The target is an Imm1 family immunity protein from an unclassified Crossiella.

Target sequence: MTETVVSVLVGNRLRYARQPSEVEALIAELLTPGAAVVQWFVSDREASTGADGRERYYPDTRLLTSVGEDGVVAAVSYLARKSAVPPKGVLVDSLAAQPTPEPVELMFDRESRSTFRADSAVPIAAVAEAAREFCRTGGQQPTAVLWQPGQHI

Starting minibinder sequence: MTLEELIEEFKEEFVKDEEGKKFYEKMIAKRIKNIKTKEELEDFFLAYMFKFLDMREFGIDVDELDQ

In silico complex, binder last:
């Protein structure tokens, strides 16, 4: 039985977690106010360019999380390529059940300054549960939030 | 391999067609100059390869990325 490997990409650096306690530690660390935008991957092996003699491998699902500066709301985006979810793949962003009362900027990519729509702001606890579900299920679309068509990659 | 040799091999993964050449020039060429170690290069390449693969998967023009 192959192990589950969770990878997180922050500021173009990768960190890995394999044990459930390590995954919880990443969630606690990275879903905090002022944290960078985080991309999450889960698979049975680490991603590899193949430069180190390992087989080239790129995960085909991704979760992206962003926490508002107020620490109350966050947003999440899920992407699956068609190899993971035939025939078209999936690109979706969180959708709040009710409109956010105050706009809070939720960055998608700090370099381009792209942002989530205001109605993607959901409780941070829901995004944390989405991250747990994504990791636990091996990369399936979480059910912890409602979804709408995504705008960014 | 040297860092520079790995960077050139890395570049070859992108510049296989006009879309890849445009992506490399717009998204990678300036940023890769800041990479100093083989470990940083691997992470950098993975980050930008993921974005490139996702761009192609969903039919997003590189001009729409990272405005």

Every structure and binding outcome here is computed, and none comes from a measurement.

## K51R+D66N

Problem: How does the starting binder, the first parent, respond to K51R in helix 3 plus D66N in its tail?

Solution: Predicted affinity falls sharply, and no reliable binding pose emerges. The parent's K51 forms a salt bridge with target D109 and a hydrogen bond to the target I153 backbone, while D66 only grazes target S112. Arginine keeps the charge but may fit poorly; neither substitution is tested alone.

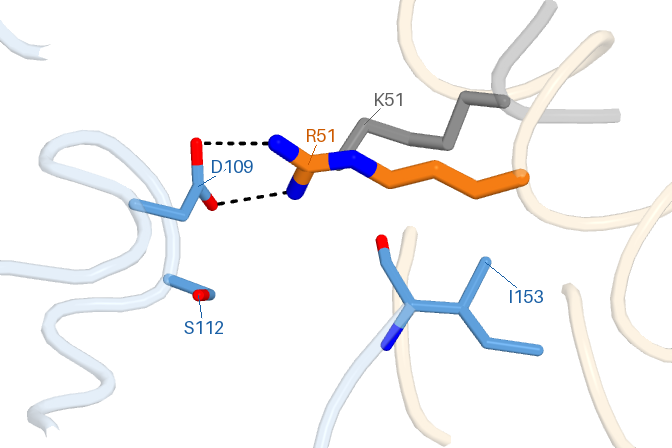
K51R near target D109, S112 and I153, with the old side chain gray, the new one orange and target residues blue. Dashes in these pictures mark polar contacts in a single prediction; the text follows the consensus of the predictions, so the two can differ.

## M49V+F50E

Problem: What follows from M49V+F50E, in the middle of helix 3?

Solution: Predicted binding is much weaker, with no dependable pose. Binder M49 rests on target Y58, and F50 sits among target F41, A47, Y58 and P59. Burying a charge there is probably costly, though valine's shorter reach may also matter.

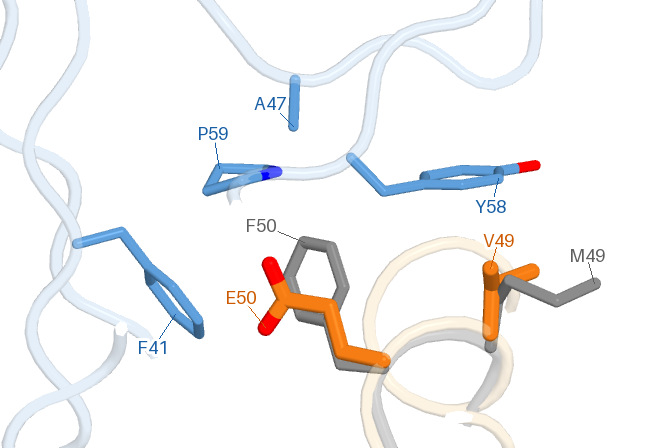
M49V+F50E laid onto the parent's pose, with target F41, A47, Y58 and P59.

## E40Q+L53F

Problem: What if helix 3 loses a charge and gains a ring through E40Q+L53F?

Solution: The pair is computed to be highly unfavorable, leaving the binder's placement uncertain. In the parent, E40 merely brushes target R13, whereas L53 lies against target Y58 and R81, where a rigid ring may be too bulky.

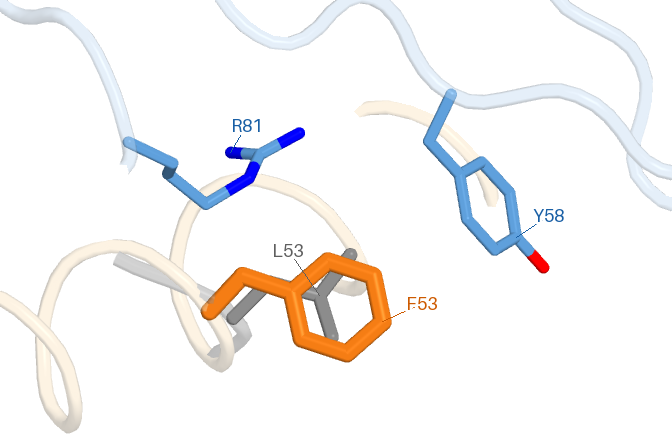
L53F overlaid on the parent's pose, beside target Y58 and R81.

## M55P+E57L

Problem: How does the far end of helix 3 take M55P+E57L?

Solution: Predicted affinity falls steeply, and no convincing complex forms. Binder M55 touches target I153; E57 lies against target R81 and K82, with a salt bridge and a backbone hydrogen bond to the latter. Proline tends to break helices and leucine cannot pair with lysine, so either could be responsible.

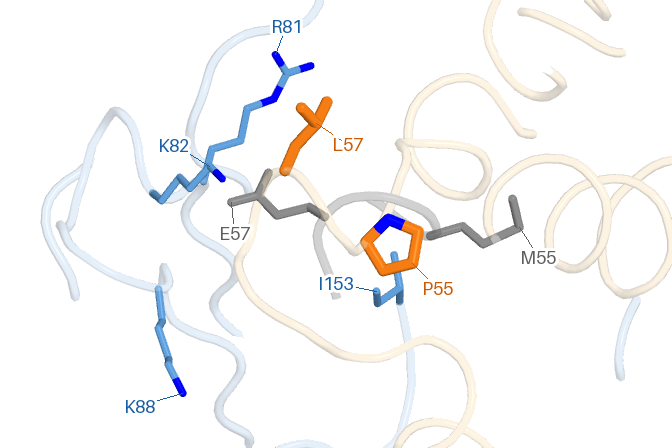
M55P+E57L with target R81, K82, K88 and I153.

## D43E

Problem: Does D43E, one extra methylene in helix 3, make a difference?

Solution: Predicted binding is far weaker, and the pose becomes unreliable. Binder D43 nestles against target R13 and L14, pairing with the arginine's charge and hydrogen bonding to the leucine's backbone. Glutamate is also negative, which suggests that side-chain length matters here.

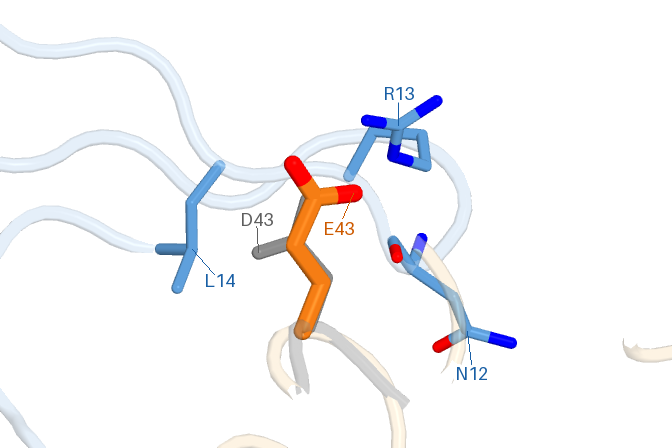
D43E placed on the parent's pose, near target N12, R13 and L14.

## L6V+K51E

Problem: What comes of L6V in helix 1 together with K51E in helix 3?

Solution: The result is a large fall in predicted affinity, without a trustworthy pose. Binder L6 hardly reaches target A51. K51E turns the partner of target D109 into a like charge, so repulsion is plausible, although an effect of L6V cannot be excluded.

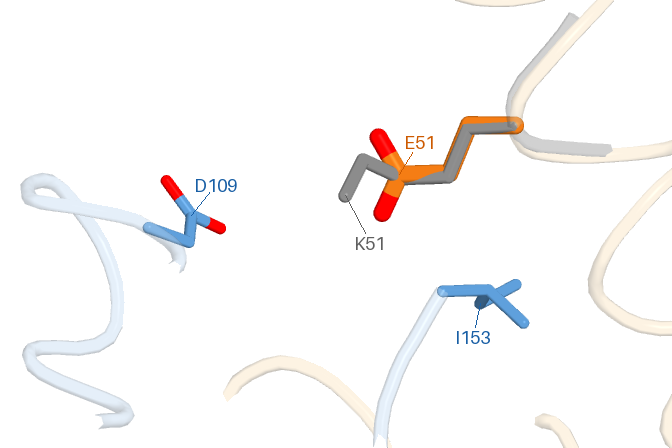
K51E laid onto the parent's pose, with target D109 and I153.

## F45Y+I60M

Problem: How does the binder fare with F45Y in helix 3 and I60M in the following loop?

Solution: This variant is computed to be strongly unfavorable. Binder position 45 still touches target T49, and position 60 still touches target I153. Binder F50 loses contact with target A47, but so small a change does not readily explain the drop.

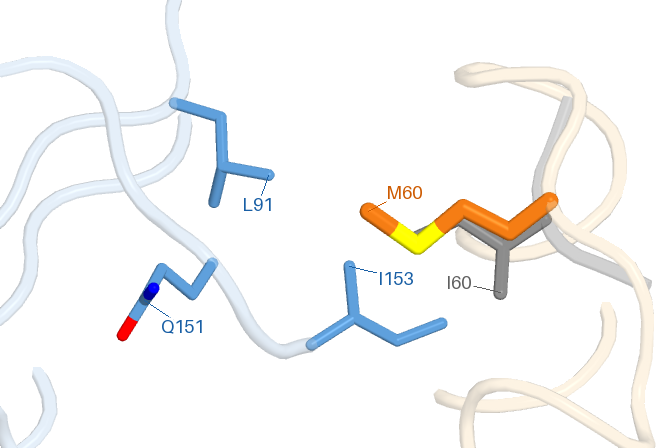
I60M beside target L91, Q151 and I153.

## Y48T

Problem: What happens when Y48T removes a ring from helix 3?

Solution: Predicted affinity is about the same, and the parent is kept. Binder Y48 hydrogen bonds to target E111, while threonine finds no lasting partner. Either that bond contributes little, or a new contact between binder F58 and target I153 offsets its loss.

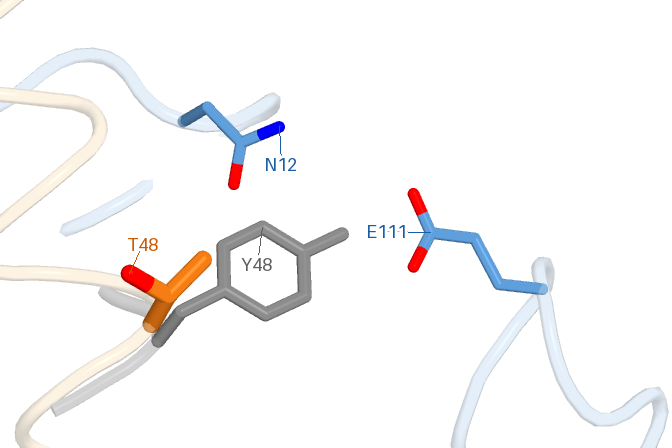
Y48T with target N12 and E111.

## E57F

Problem: What does E57F, an acid-to-aromatic substitution late in helix 3, do?

Solution: Predicted binding is weaker. The ring lies against target R81, K88 and G89 but gives up glutamate's salt bridge and hydrogen bond with target K82. Binder K51 also loses its bridge to target D109, while binder F50 gains target L9. The added packing apparently cannot replace the polar links.

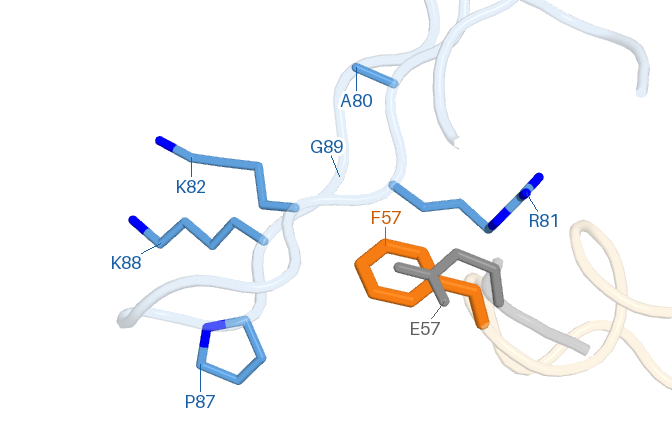
E57F among target R81, K82, K88 and G89.

## M49I+F50Y

Problem: How do the conservative substitutions M49I+F50Y affect helix 3?

Solution: Predicted affinity falls a long way, and the binder cannot be placed with confidence. Tyrosine may push a hydroxyl into the nonpolar patch around target F41 and P59, while branched isoleucine may fit target Y58 less well than methionine. Their effects cannot be separated.

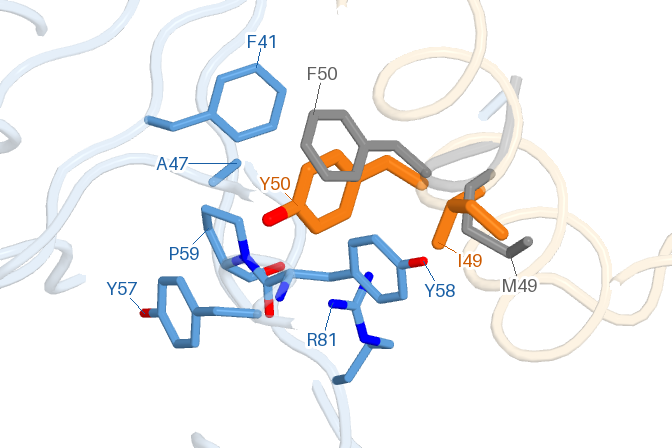
M49I+F50Y overlaid on the parent's pose, near target F41, A47, Y58 and P59.

## F45N

Problem: What is the effect of F45N, which puts a small amide in helix 3?

Solution: It is computed to be very unfavorable. The parent's ring leans on target T49, whereas asparagine holds no stable contact, and binder F50 separates from target A47. The same separation accompanies F45Y+I60M, hinting that F45 helps seat the helix.

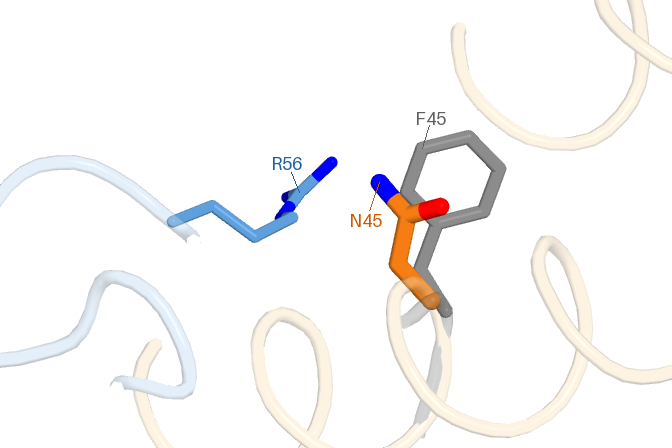
F45N near target R56, with the parent laid onto the variant's pose.

## D43H

Problem: How does an imidazole ring serve in helix 3, as D43H?

Solution: Predicted binding is much weaker. Histidine keeps the contacts with target R13 and L14, including the backbone hydrogen bond, but lacks the salt bridge. Binder E42 also loses its hydrogen bonds to target T49. Taken with D43E, this suggests a need for both negative charge and short reach.

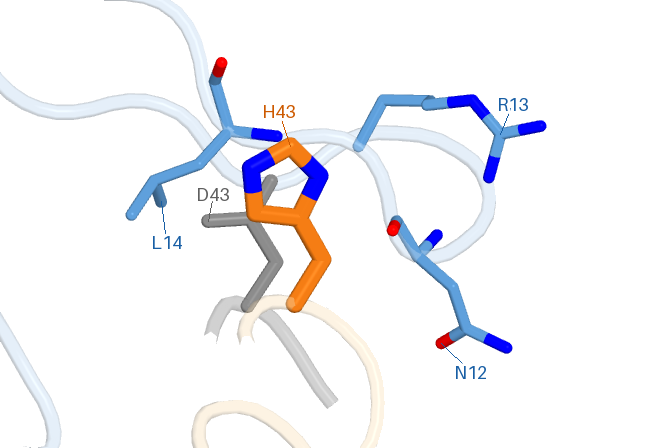
D43H with target N12, R13 and L14.

## D43E+F50I

Problem: What results from D43E+F50I, two turns apart on helix 3?

Solution: Predicted affinity falls heavily, with no credible pose. D43E does this by itself, so the variant says little about replacing the binder's F50 ring with isoleucine beside target F41 and P59.

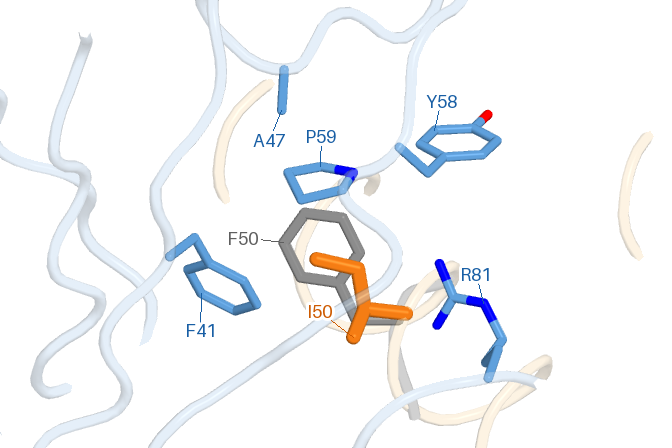
F50I placed on the parent's pose, with target F41, A47, Y58, P59 and R81.

## L46F

Problem: What happens when L46F enlarges a nonpolar side chain in helix 3?

Solution: Predicted affinity rises, and this variant becomes the parent. Leucine contacts target L14, A47, S48, T49 and Y58; phenylalanine gives up T49 but adds L9, F41 and P59, apparently filling the hydrophobic patch more fully. Binder F50 gains contact with target R62 and a hydrogen bond from its backbone to target R81. Binder E42 trades its bonds with target T49 for contact with target A51.

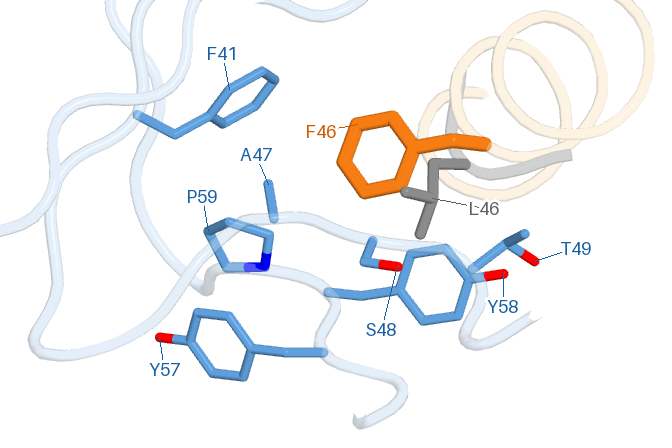
L46F among target F41, A47, S48, T49, Y58 and P59.

## F58Q

Problem: With F46 in place, what does F58Q do at the end of helix 3?

Solution: The substitution is computed to be highly unfavorable. Binder F58 covers target L79, V90 and L91, a nonpolar strand surface that polar glutamine only skims and probably suits poorly. Binder E57 also switches its salt bridge from target K82 to R81, and binder L53 loses contact with that arginine.

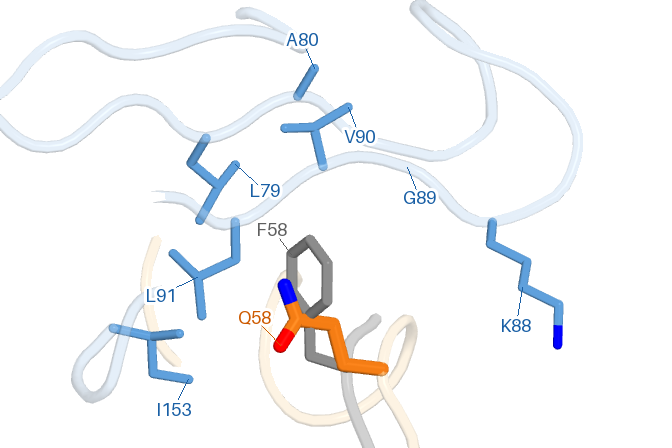
F58Q beside target L79, V90, L91 and I153.

## E42Y+D54N

Problem: What if E42Y+D54N removes two negative charges from helix 3?

Solution: Predicted binding is stronger, and both substitutions join L46F in the new parent. Binder E42 sits close to the like charge of target D52; tyrosine rests against both target A51 and D52, plausibly relieving repulsion. Binder N54 stays against target L79 and I153, replacing aspartate's salt bridge to target R81 with hydrogen bonds to R81 and the I153 backbone.

Elsewhere, binder K51 gains a salt bridge to target D109, and binder R31 exchanges its bridge to target E111 for a hydrogen bond to that residue's backbone. Neither substitution can be credited alone.

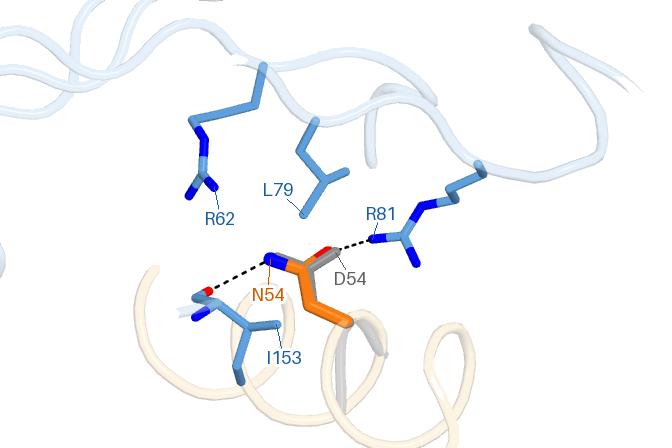
D54N with target R62, L79, R81 and I153.

## E40Q

Problem: What does E40Q, early in helix 3, do on its own?

Solution: Predicted affinity is essentially unchanged, so the parent stays. Binder E40 has only a glancing contact with target R13, and glutamine has no persistent one. This points to L53F as the likelier cause of the fall with E40Q+L53F, although the parents differ.

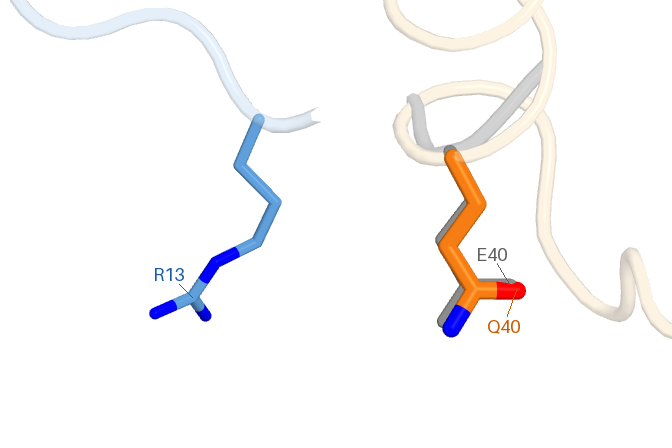
E40Q near target R13.

## F46I+Q67K

Problem: How does the parent respond to F46I in helix 3 plus Q67K at the C-terminus?

Solution: Predicted binding is far weaker, and neither substitution is kept. Isoleucine reverts to the contacts leucine makes, losing target L9, F41 and P59, and binder D43 lets go of target L14. Binder Q67 scarcely meets target E111 and S112, and lysine settles on no partner. The missing ring is the likelier cause, though it is not isolated.

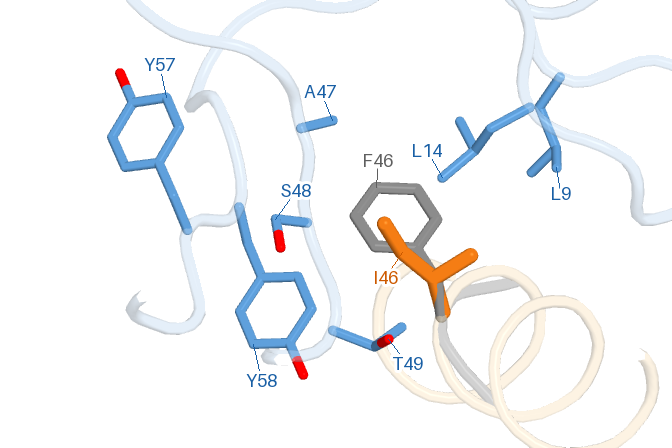
F46I among target L9, L14, A47, S48, T49 and Y58.

## What this target wants

The best design carries E42Y+L46F+D54N, and its predicted binding is far stronger than the starting binder's, with a confidently modelled interface.

Final sequence: MTLEELIEEFKEEFVKDEEGKKFYEKMIAKRIKNIKTKEELYDFFFAYMFKFLNMREFGIDVDELDQ

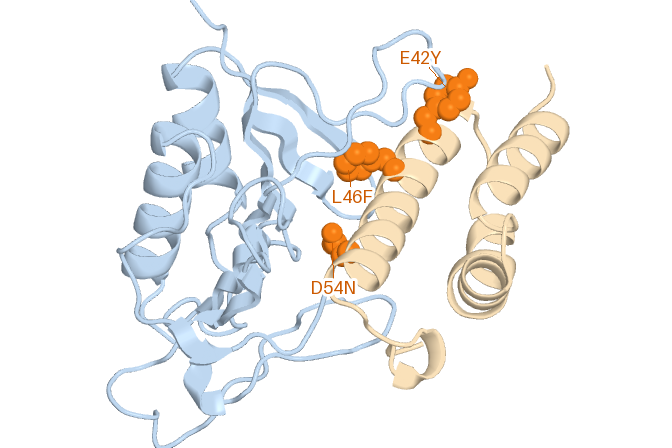
The whole final complex, with the target pale blue, the binder pale orange and the side chains of E42Y+L46F+D54N as orange spheres.

The predictions favor an interface carried by binder helix 3, with phenylalanines at 46 and 50 against target F41 and P59, and another at 58 over target L79, V90 and L91. Binder F45 appears to support this arrangement. Around these rings, they favor a short acid at 43 for target R13 and the L14 backbone, lysine at 51 for target D109, and glutamate at 57 for target K82. Tyrosine at 42 near target D52 and asparagine at 54 near target R81 are favored as a pair, while binder positions 40 and 48 tolerate the single substitutions tried.

The predictions argue against lengthening or neutralizing binder D43, putting polar amides at 45 or 58, or making 57 hydrophobic. Less directly, paired substitutions warn against a smaller residue at 46, replacing F50 or K51, a ring at 53, and proline within helix 3.